Side-chain chemistry at a nanobody interface with SH3 domain-binding glutamic acid-rich-like protein

How does a binder cover exposed methionine and leucine side chains when acids and amides lie right beside them? Burying nonpolar surface is favorable, but polar groups that lose their water need new partners. This site on SH3 domain-binding glutamic acid-rich-like protein poses that problem to a nanobody. All structures here are computed rather than measured, as is every gain, loss or lack of change in binding.

Target sequence: MTVTLFYASVSGNQEVKKQQQRIMMVLDGCNIPYNLVDICQSNEDKELMRKLVGDSKALPPQICNGNDYCGDFKAFENAVEMETLKQFLKLQ

Starting nanobody: QLQLVESGGGLVQAGGSLRLSCTASGSTYAEGWFRQGPGKEREFVAYIFVSDGSTYYADSVKGRFTISRDNAKNTLYLQMNSLKSEDTAVYYCAAHGRRRDARRVWGKGTRVTVSS

Predicted starting complex, target first:
């Protein structure tokens, strides 16, 4: 029952890097515990991310709670703006 | 096994300055400072990403605190200026290591007391 951020530690895409950092900053700022999973270091974890998302081409960042998919960066930012972050993370 | 060792805590007068240090024993992806005041939950203070040097701050410390890193010494710093009594807390260094299960690793903490 732990929030997990699937991320890429090596990315040529500056937008992806900033999205991943933004998610971490928000979670830390809200005192929400989470784990990081680096899909660059494990093909198994990349495939797990894609299985949870339900899309074989899914790209990081992706957010889950245990085996439940929460959403991508756009969905996360919408949840922050709507003040529904805990519902989005399935913590309520 | 990643280990973090903090130093630099102490007693300081309000309006004063203090610099905390944290030395890491291994490679990290992101490093930060958290604090826990009396009777409060641990809260985020500042974060730095090792790869690009990006920094983030809690609103309560913006403009007063500066996080930085000396890559050659593998050492994280927190420069705390214009200290207030509400900054009194145990300050923890934290980092995400580069292992597959990148759980956050915590230091033992260093106490900062800001007196009036």
């Amino acid at each position: 029952m732990t929030v997990t951020l699937f991320y890429a530690s090596v990315s040529g895409n500056q937008e992806v890097k900033k999205q991943q950092q933004r998610i971490m900053m928000v979670l830390d700022g809200c005192n929400i515990p989470y784990n990081l999973v680096d899909i660059c270091q494990s093909n198994e974890d990349k495939e797990l991310m894609r299985k949870l998302v339900g899309d074989s081409k899914a790209l990081p960042p992706q957010i889950c709670n245990g085996n439940d998919y929460c959403g991508d960066f756009k969905a996360f930012e919408n949840a922050v703006e709507m003040e529904t972050l805990k519902q989005f993370l399935k913590l309520q | 096994q990643l280990q973090l060792v903090e130093s630099g805590g102490g007693l300081v007068q309000a309006g004063g300055s203090l610099r905390l240090s944290c030395t890491a024993s291994g490679s990290t992806y992101a490093e930060g400072w958290f604090r826990q005041g009396p009777g409060k939950e641990r809260e985020f203070v500042a974060y730095i990403f090792v790869s690009d040097g990006s920094t983030y701050y809690a609103d309560s410390v913006k403009g007063r605190f500066t996080i930085s890193r000396d890559n050659a010494k593998n050492t994280l710093y927190l420069q705390m200026n214009s200290l207030k009594s509400e900054d009194t807390a145990v300050y923890y260094c934290a980092a995400h290591g580069r292992r597959r299960d990148a759980r956050r690793v915590w230091g033992k903490g260093t106490r900062v007391t800001v007196s009036s």

Residues are numbered sequentially along each chain, without an antibody scheme. Each candidate is made from, and compared with, the current lead, the best design so far.

1. Mutating binder Arg100 to Tyr, in CDR3, is predicted to impair binding severely. Arginine forms salt bridges with target Glu44 and Asp45, whereas the tyrosine variant has no reliable bound structure. A neutral ring probably cannot replace a positive charge beside two acids. The starting design remains the current lead.

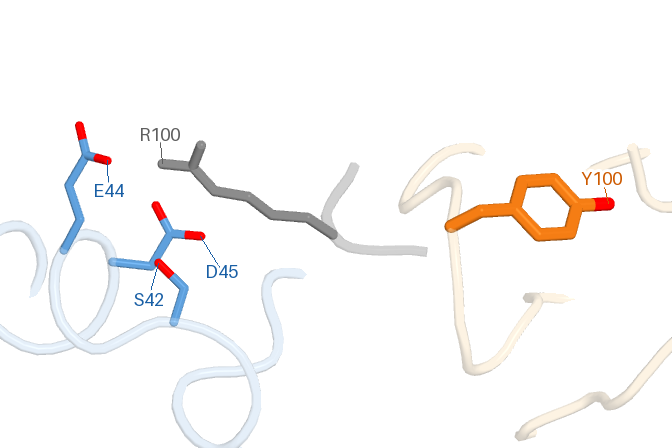
Binder Arg100 to Tyr, laid onto the earlier pose near target Ser42, Glu44 and Asp45, with the old side chain gray, the new one orange and target residues blue. Each close-up shows one of several predicted models, with close polar atoms joined by dashes; a bond that most other predictions lack is treated as absent in the text.

2. Changing binder Asp101 to Thr is expected to enhance affinity greatly. Aspartate has no stable partner, but threonine rests against target Val37. Neighboring binder Arg100 gains a main-chain hydrogen bond with target Asp38, plus packing and a backbone hydrogen bond at Gln41. Adding a methyl group and removing a negative charge near an acidic surface plausibly lets the loop settle. This candidate becomes the current lead.

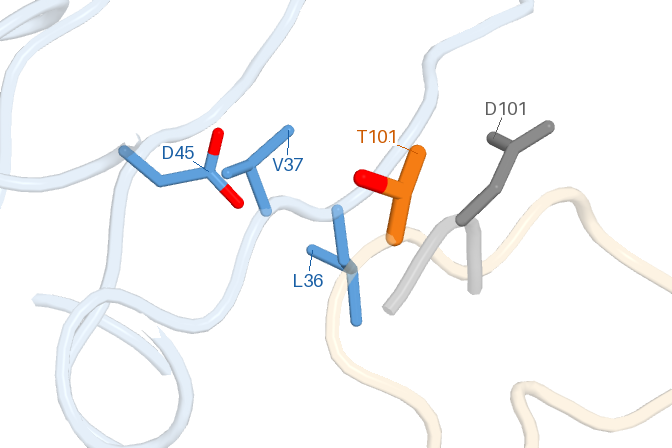
Binder Asp101 to Thr, with target Leu36, Val37 and Asp45.

3. Binder Ala30 to Val, in CDR1, is predicted to impair binding. Alanine only grazes target Met24, while valine packs against it, and binder Tyr47 gains contact with target Asp28. However, hydrogen bonds to target Asn31, Lys18 and Gln41 are lost, suggesting that the extra bulk shifts the whole binder. Alanine stays.

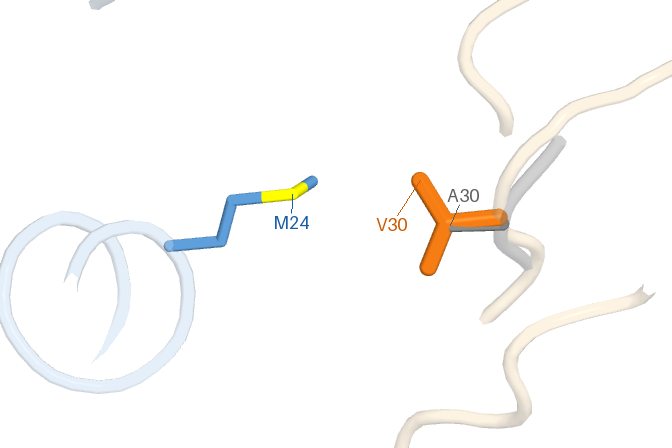
Binder Ala30 to Val, with target Met24.

4. Together, binder Phe49 to Val and Arg99 to Gln are expected to reduce affinity sharply. In the current lead, Phe49 of CDR2 covers target Gln21, Met24 and Met25, while Arg99 just brushes target Asp38 and Gln41. The candidate cannot be placed with confidence. Loss of the ring is a plausible cause, but this pair does not separate the two effects.

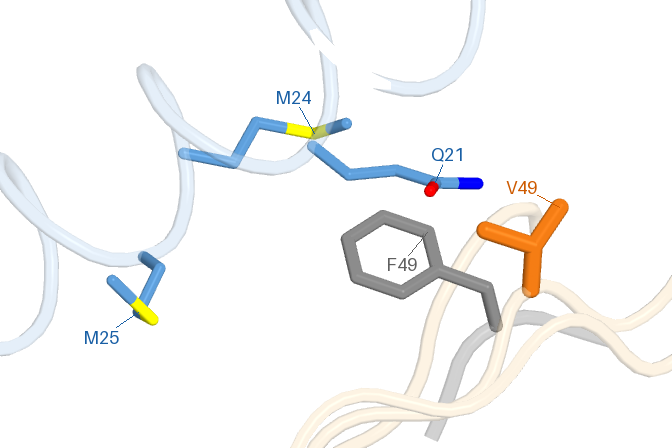
Binder Phe49 to Val, with target Gln21, Met24 and Met25.

5. Binder Gly97 to Ala with Arg99 to Gly leaves predicted binding about the same. Position 97 still has no lasting contact, and position 99 still skims target Asp38 and Gln41. Binder Arg100 gains packing against target Asp45, while backbone hydrogen bonds to Gln41 disappear. The Arg99 side chain seems dispensable, but neither mutation is kept.

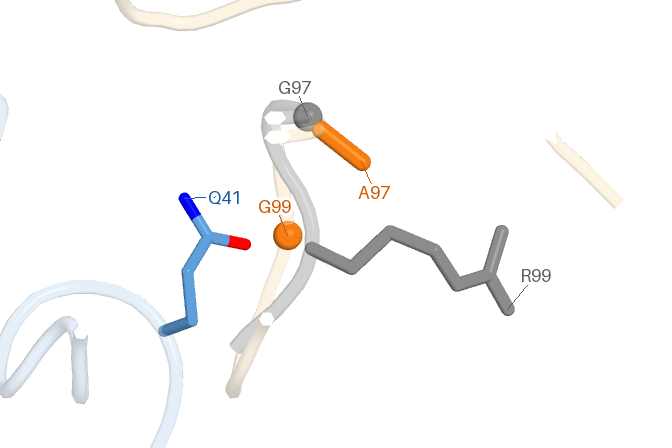
Binder Gly97 to Ala and Arg99 to Gly, with target Gln41.

6. Combining binder Asp52 to Gly with Arg103 to Asp is predicted to impair binding greatly. Hydrogen bonds from binder Asp52 to target Gln21 and from binder Ser54 to target Lys18 vanish, although position 103 turns a faint contact with target Asn35 into a hydrogen bond. A looser CDR2, a new acid near an acidic surface, or both could be responsible. The current lead stands.

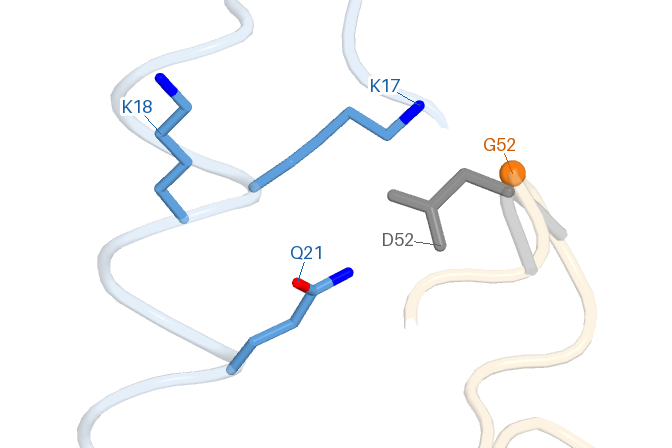
Binder Asp52 to Gly, with target Lys17, Lys18 and Gln21.

7. Binder Phe49 to Asn plus Asp52 to Glu is expected to reduce affinity steeply. The original residues supply packing on the target helix and a hydrogen bond to its Gln21, and no dependable complex emerges once they are replaced. One mutation removes nonpolar surface and the other lengthens an acid's reach, so either might disturb the fit.

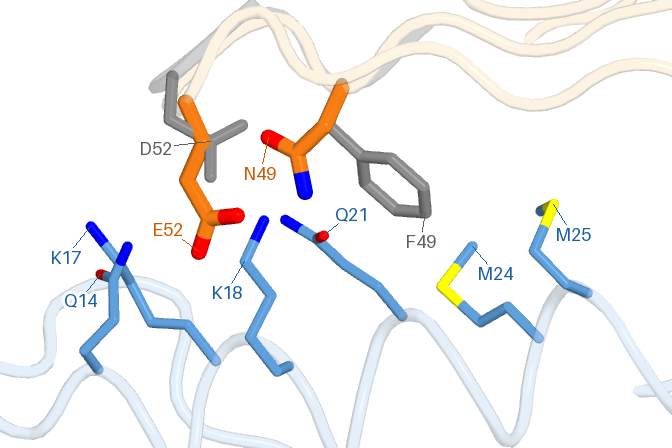
Binder Phe49 to Asn and Asp52 to Glu, laid onto the earlier pose near target Lys18, Gln21, Met24 and Met25.

8. On its own, binder Phe49 to Val is predicted to impair binding severely. Without the ring over target Gln21, Met24 and Met25, the bound arrangement is uncertain, so this mutation suffices for a loss like that of candidate 4. Valine is hydrophobic, but probably too short to span this patch.

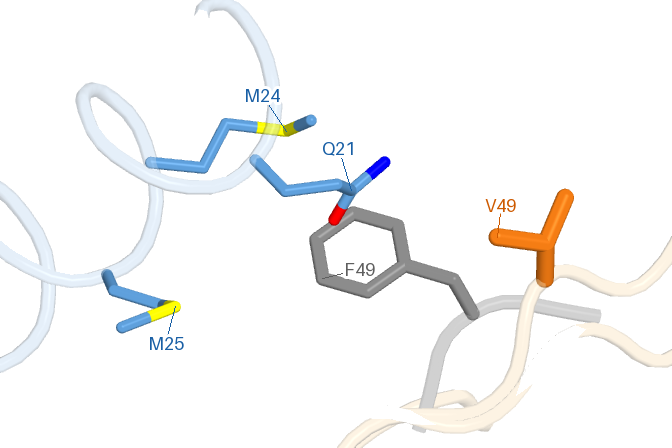
Binder Phe49 to Val, with target Gln21, Met24 and Met25.

9. Mutating binder Tyr29 to Phe, in CDR1, is expected to reduce affinity greatly. Tyrosine lies against target Tyr7, Ser9, Met24 and Leu36, and the phenylalanine variant finds no convincing placement. Only a hydroxyl is removed, yet it has no assigned hydrogen bond to the target, so the contacts do not explain the loss.

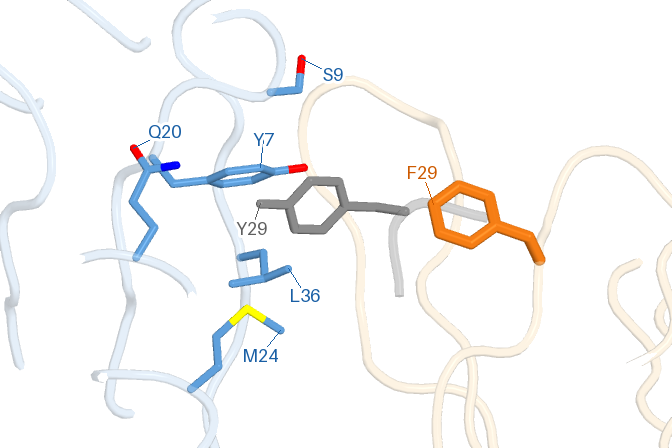
Binder Tyr29 to Phe, laid onto the earlier pose near target Tyr7, Ser9, Met24 and Leu36.

10. Binder Phe49 to Tyr with Arg104 to Tyr is predicted to impair binding heavily. Phe49 ordinarily meets the target methionines, while Arg104 pairs with target Asp28 and both packs against and hydrogen-bonds to Tyr34. The new complex is unresolved. Burying a hydroxyl or losing the salt bridge could each be costly.

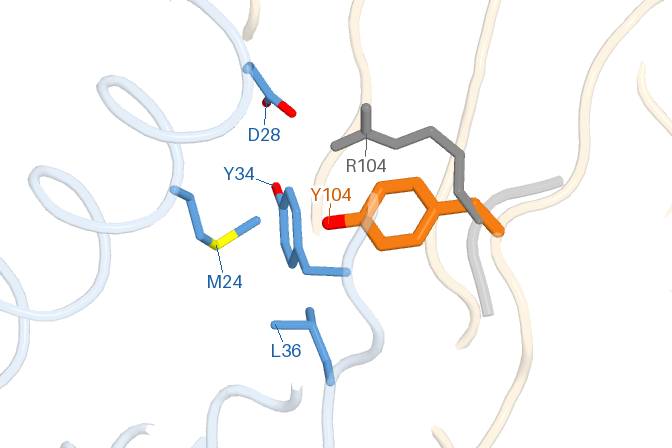
Binder Arg104 to Tyr, laid onto the earlier pose near target Asp28 and Tyr34.

11. Taken alone, binder Phe49 to Asn is expected to reduce affinity sharply. Packing on target Gln21, Met24 and Met25 gives way to an ill-defined complex. Since a small amide and a small hydrocarbon both fare poorly, the position appears to need a broad nonpolar face.

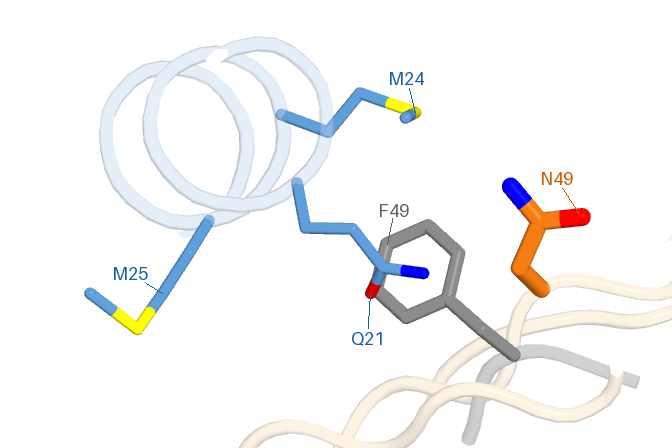
Binder Phe49 to Asn, with target Gln21, Met24 and Met25.

12. Changing binder Tyr47 to Leu, at the edge of CDR2, is predicted to impair binding greatly. Tyrosine sits against target Met24 and Met25, while the leucine variant yields no trustworthy geometry. Methionine often packs well against aromatic rings, which a branched aliphatic chain may imitate poorly. Candidate 2 is still the current lead.

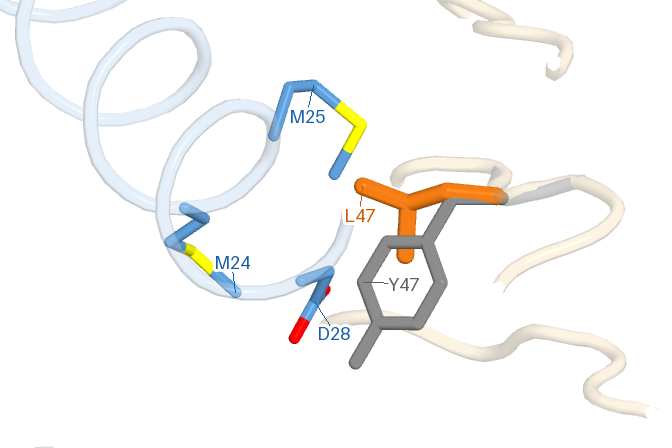
Binder Tyr47 to Leu, laid onto the earlier pose near target Met24, Met25 and Asp28.

13. With binder Thr101 to Tyr and Arg103 to Ser, expected affinity is essentially unchanged. Tyrosine keeps the contact with target Val37 and adds packing on Asn35, to which both new residues hydrogen-bond. Binder Arg98 and Arg100 each lose an interaction with target Gln41, perhaps cancelling the gains. The pair is not carried forward.

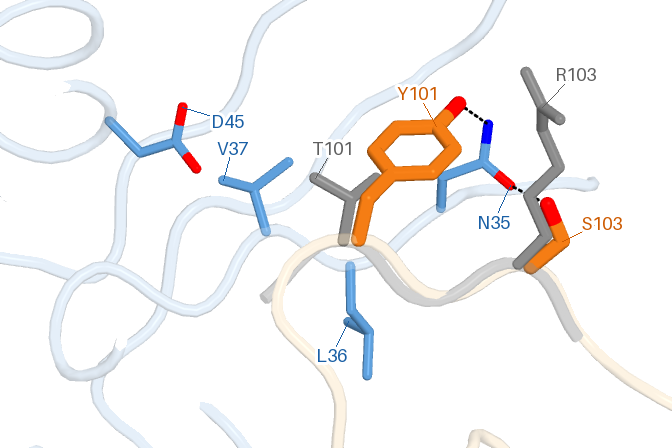
Binder Thr101 to Tyr and Arg103 to Ser, with target Asn35, Leu36, Val37 and Asp45.

14. Binder Tyr29 to Ile alongside Arg99 to Asn is predicted to impair binding severely. Tyr29 fits among target Tyr7, Ser9, Met24 and Leu36, whereas Arg99 hardly reaches the target. No clear binding mode remains. Candidate 9 makes the lost tyrosine the likelier cause, although neither mutation is isolated here.

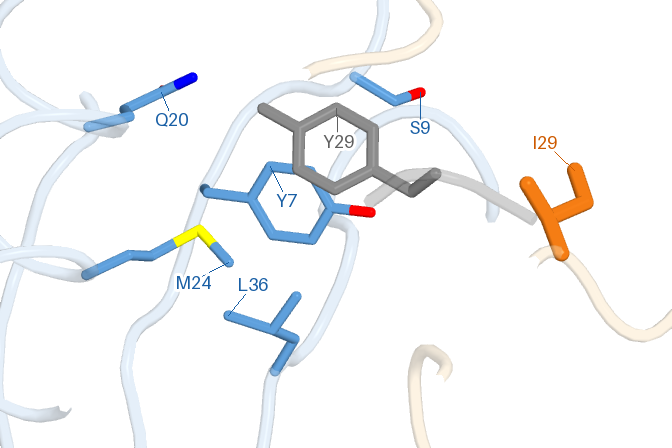
Binder Tyr29 to Ile, laid onto the earlier pose near target Tyr7, Ser9, Met24 and Leu36.

15. Mutating binder His96 to Tyr, near the start of CDR3, is predicted to improve binding. Histidine contacts target Tyr34 and Leu36. Tyrosine keeps both, reaches Met24 and hydrogen-bonds to Tyr34, while binder Tyr47 gains packing and a hydrogen bond at target Asp28. The larger ring seems to fill the space well enough to outweigh lost contacts with target Gln41 and a lost hydrogen bond from binder Arg104 to target Tyr34. This becomes the current lead, retaining Thr101.

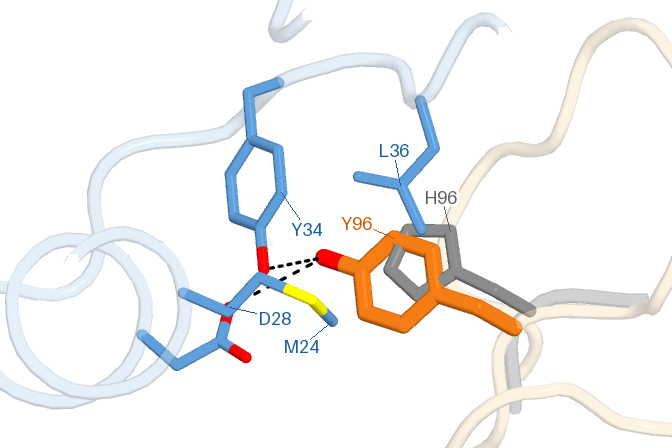
Binder His96 to Tyr, with target Met24, Asp28, Tyr34 and Leu36.

16. Binder Tyr47 to His is expected to leave affinity much as it is. Tyrosine leans on target Met25 and Asp28 and histidine on Met24, but both hydrogen-bond to Asp28. Set beside the leucine result, this suggests that a flat ring with a polar group suits the position. Tyr47 stays.

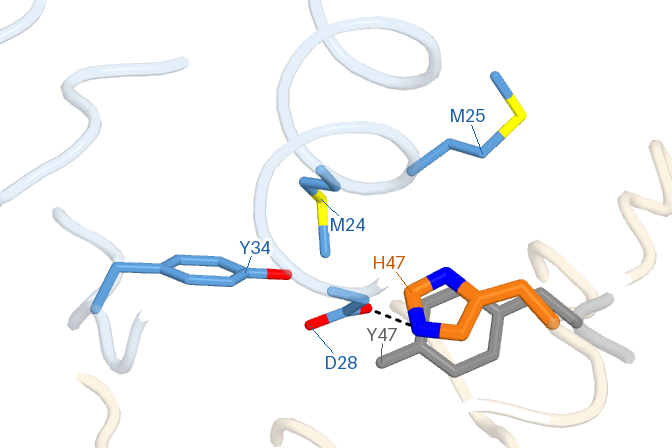
Binder Tyr47 to His, with target Met24, Met25, Asp28 and Tyr34.

17. Together, binder Arg98 to Thr and Arg99 to Gly are expected to enhance affinity. Arg98 only skirts target Ser9, Val10 and Gln41, whereas Thr98 makes a backbone hydrogen bond to Gln41 as position 99 gives one up. Binder Phe44 gains packing on target Gly29, and binder Arg103 loses it on Asn35. Binder Arg100 now rests against target Gln41 but loses its Ser42 hydrogen bond and Glu44 salt bridge. Shedding two long, underused side chains may ease the loop's fit, though neither mutation can be credited alone. Both enter the current lead.

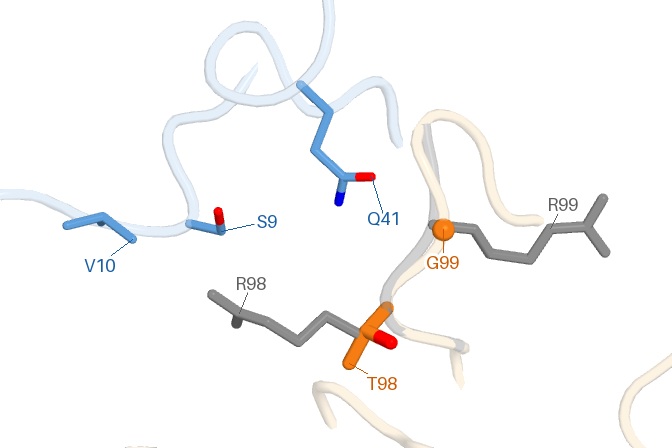
Binder Arg98 to Thr and Arg99 to Gly, with target Ser9, Val10 and Gln41.

18. Binder Tyr29 to Asn with Tyr47 to Phe is predicted to impair binding greatly. The first mutation removes a ring from target Tyr7, Met24 and Leu36, and the second removes the hydroxyl available to bond with target Asp28. The candidate lacks a credible bound structure, and either loss may contribute.

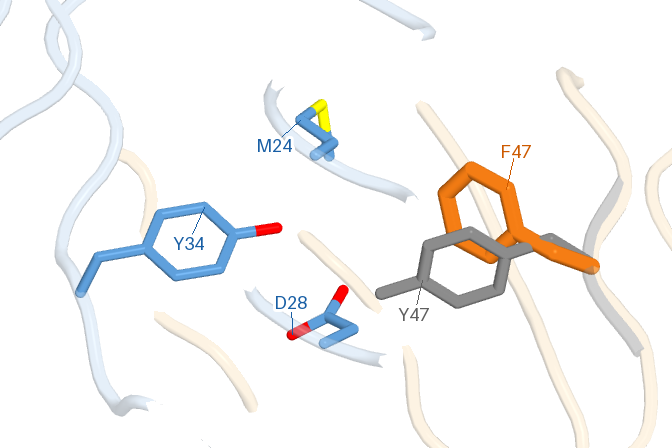
Binder Tyr47 to Phe, laid onto the earlier pose near target Met24, Asp28 and Tyr34.

19. By itself, binder Arg104 to Tyr is expected to reduce affinity sharply. Arginine forms a salt bridge with target Asp28, and with tyrosine the binder's placement is uncertain. Lost charge pairing is the likely reason. This mutation could account for candidate 10, which leaves the effect of tyrosine at position 49 unknown.

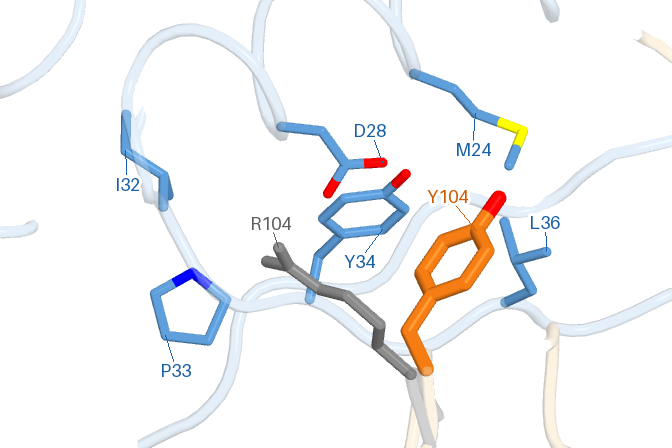
Binder Arg104 to Tyr, laid onto the earlier pose near target Asp28, Ile32, Pro33 and Tyr34.

The best design overall is candidate 17, which carries Asp101 to Thr, His96 to Tyr, Arg98 to Thr and Arg99 to Gly. It is predicted to bind far better than the starting nanobody.

Final sequence: QLQLVESGGGLVQAGGSLRLSCTASGSTYAEGWFRQGPGKEREFVAYIFVSDGSTYYADSVKGRFTISRDNAKNTLYLQMNSLKSEDTAVYYCAAYGTGRTARRVWGKGTRVTVSS

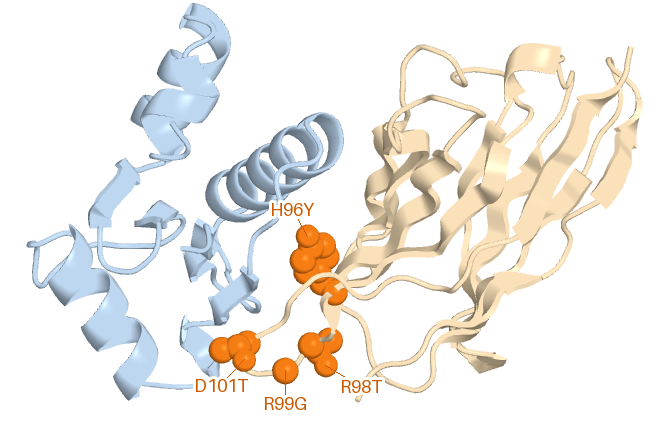
The whole final complex, with the target pale blue, the binder pale orange and side chains that differ from the start as orange spheres.

The predictions favor a binder that surrounds target Met24 and Leu36 with aromatic rings: tyrosine at binder positions 29 and 96, phenylalanine at 49, and tyrosine or histidine at 47. Around this core, they favor binder Arg104 paired with target Asp28 and binder Arg100 with target Asp45. Binder Asp52, Ser54 and Tyr56 add hydrogen bonds to the target helix, although their separate contributions are untested.

In CDR3, the modelled preference is for threonine and glycine together at 98 and 99 and a neutral residue at 101, with the main chain bonding to target Leu36 and Asp38. The predictions argue against small or aliphatic replacements for the rings at 47 and 49, removal of the Tyr29 hydroxyl, extra bulk at 30, an acid at 101, and trading either salt-bridging arginine for tyrosine.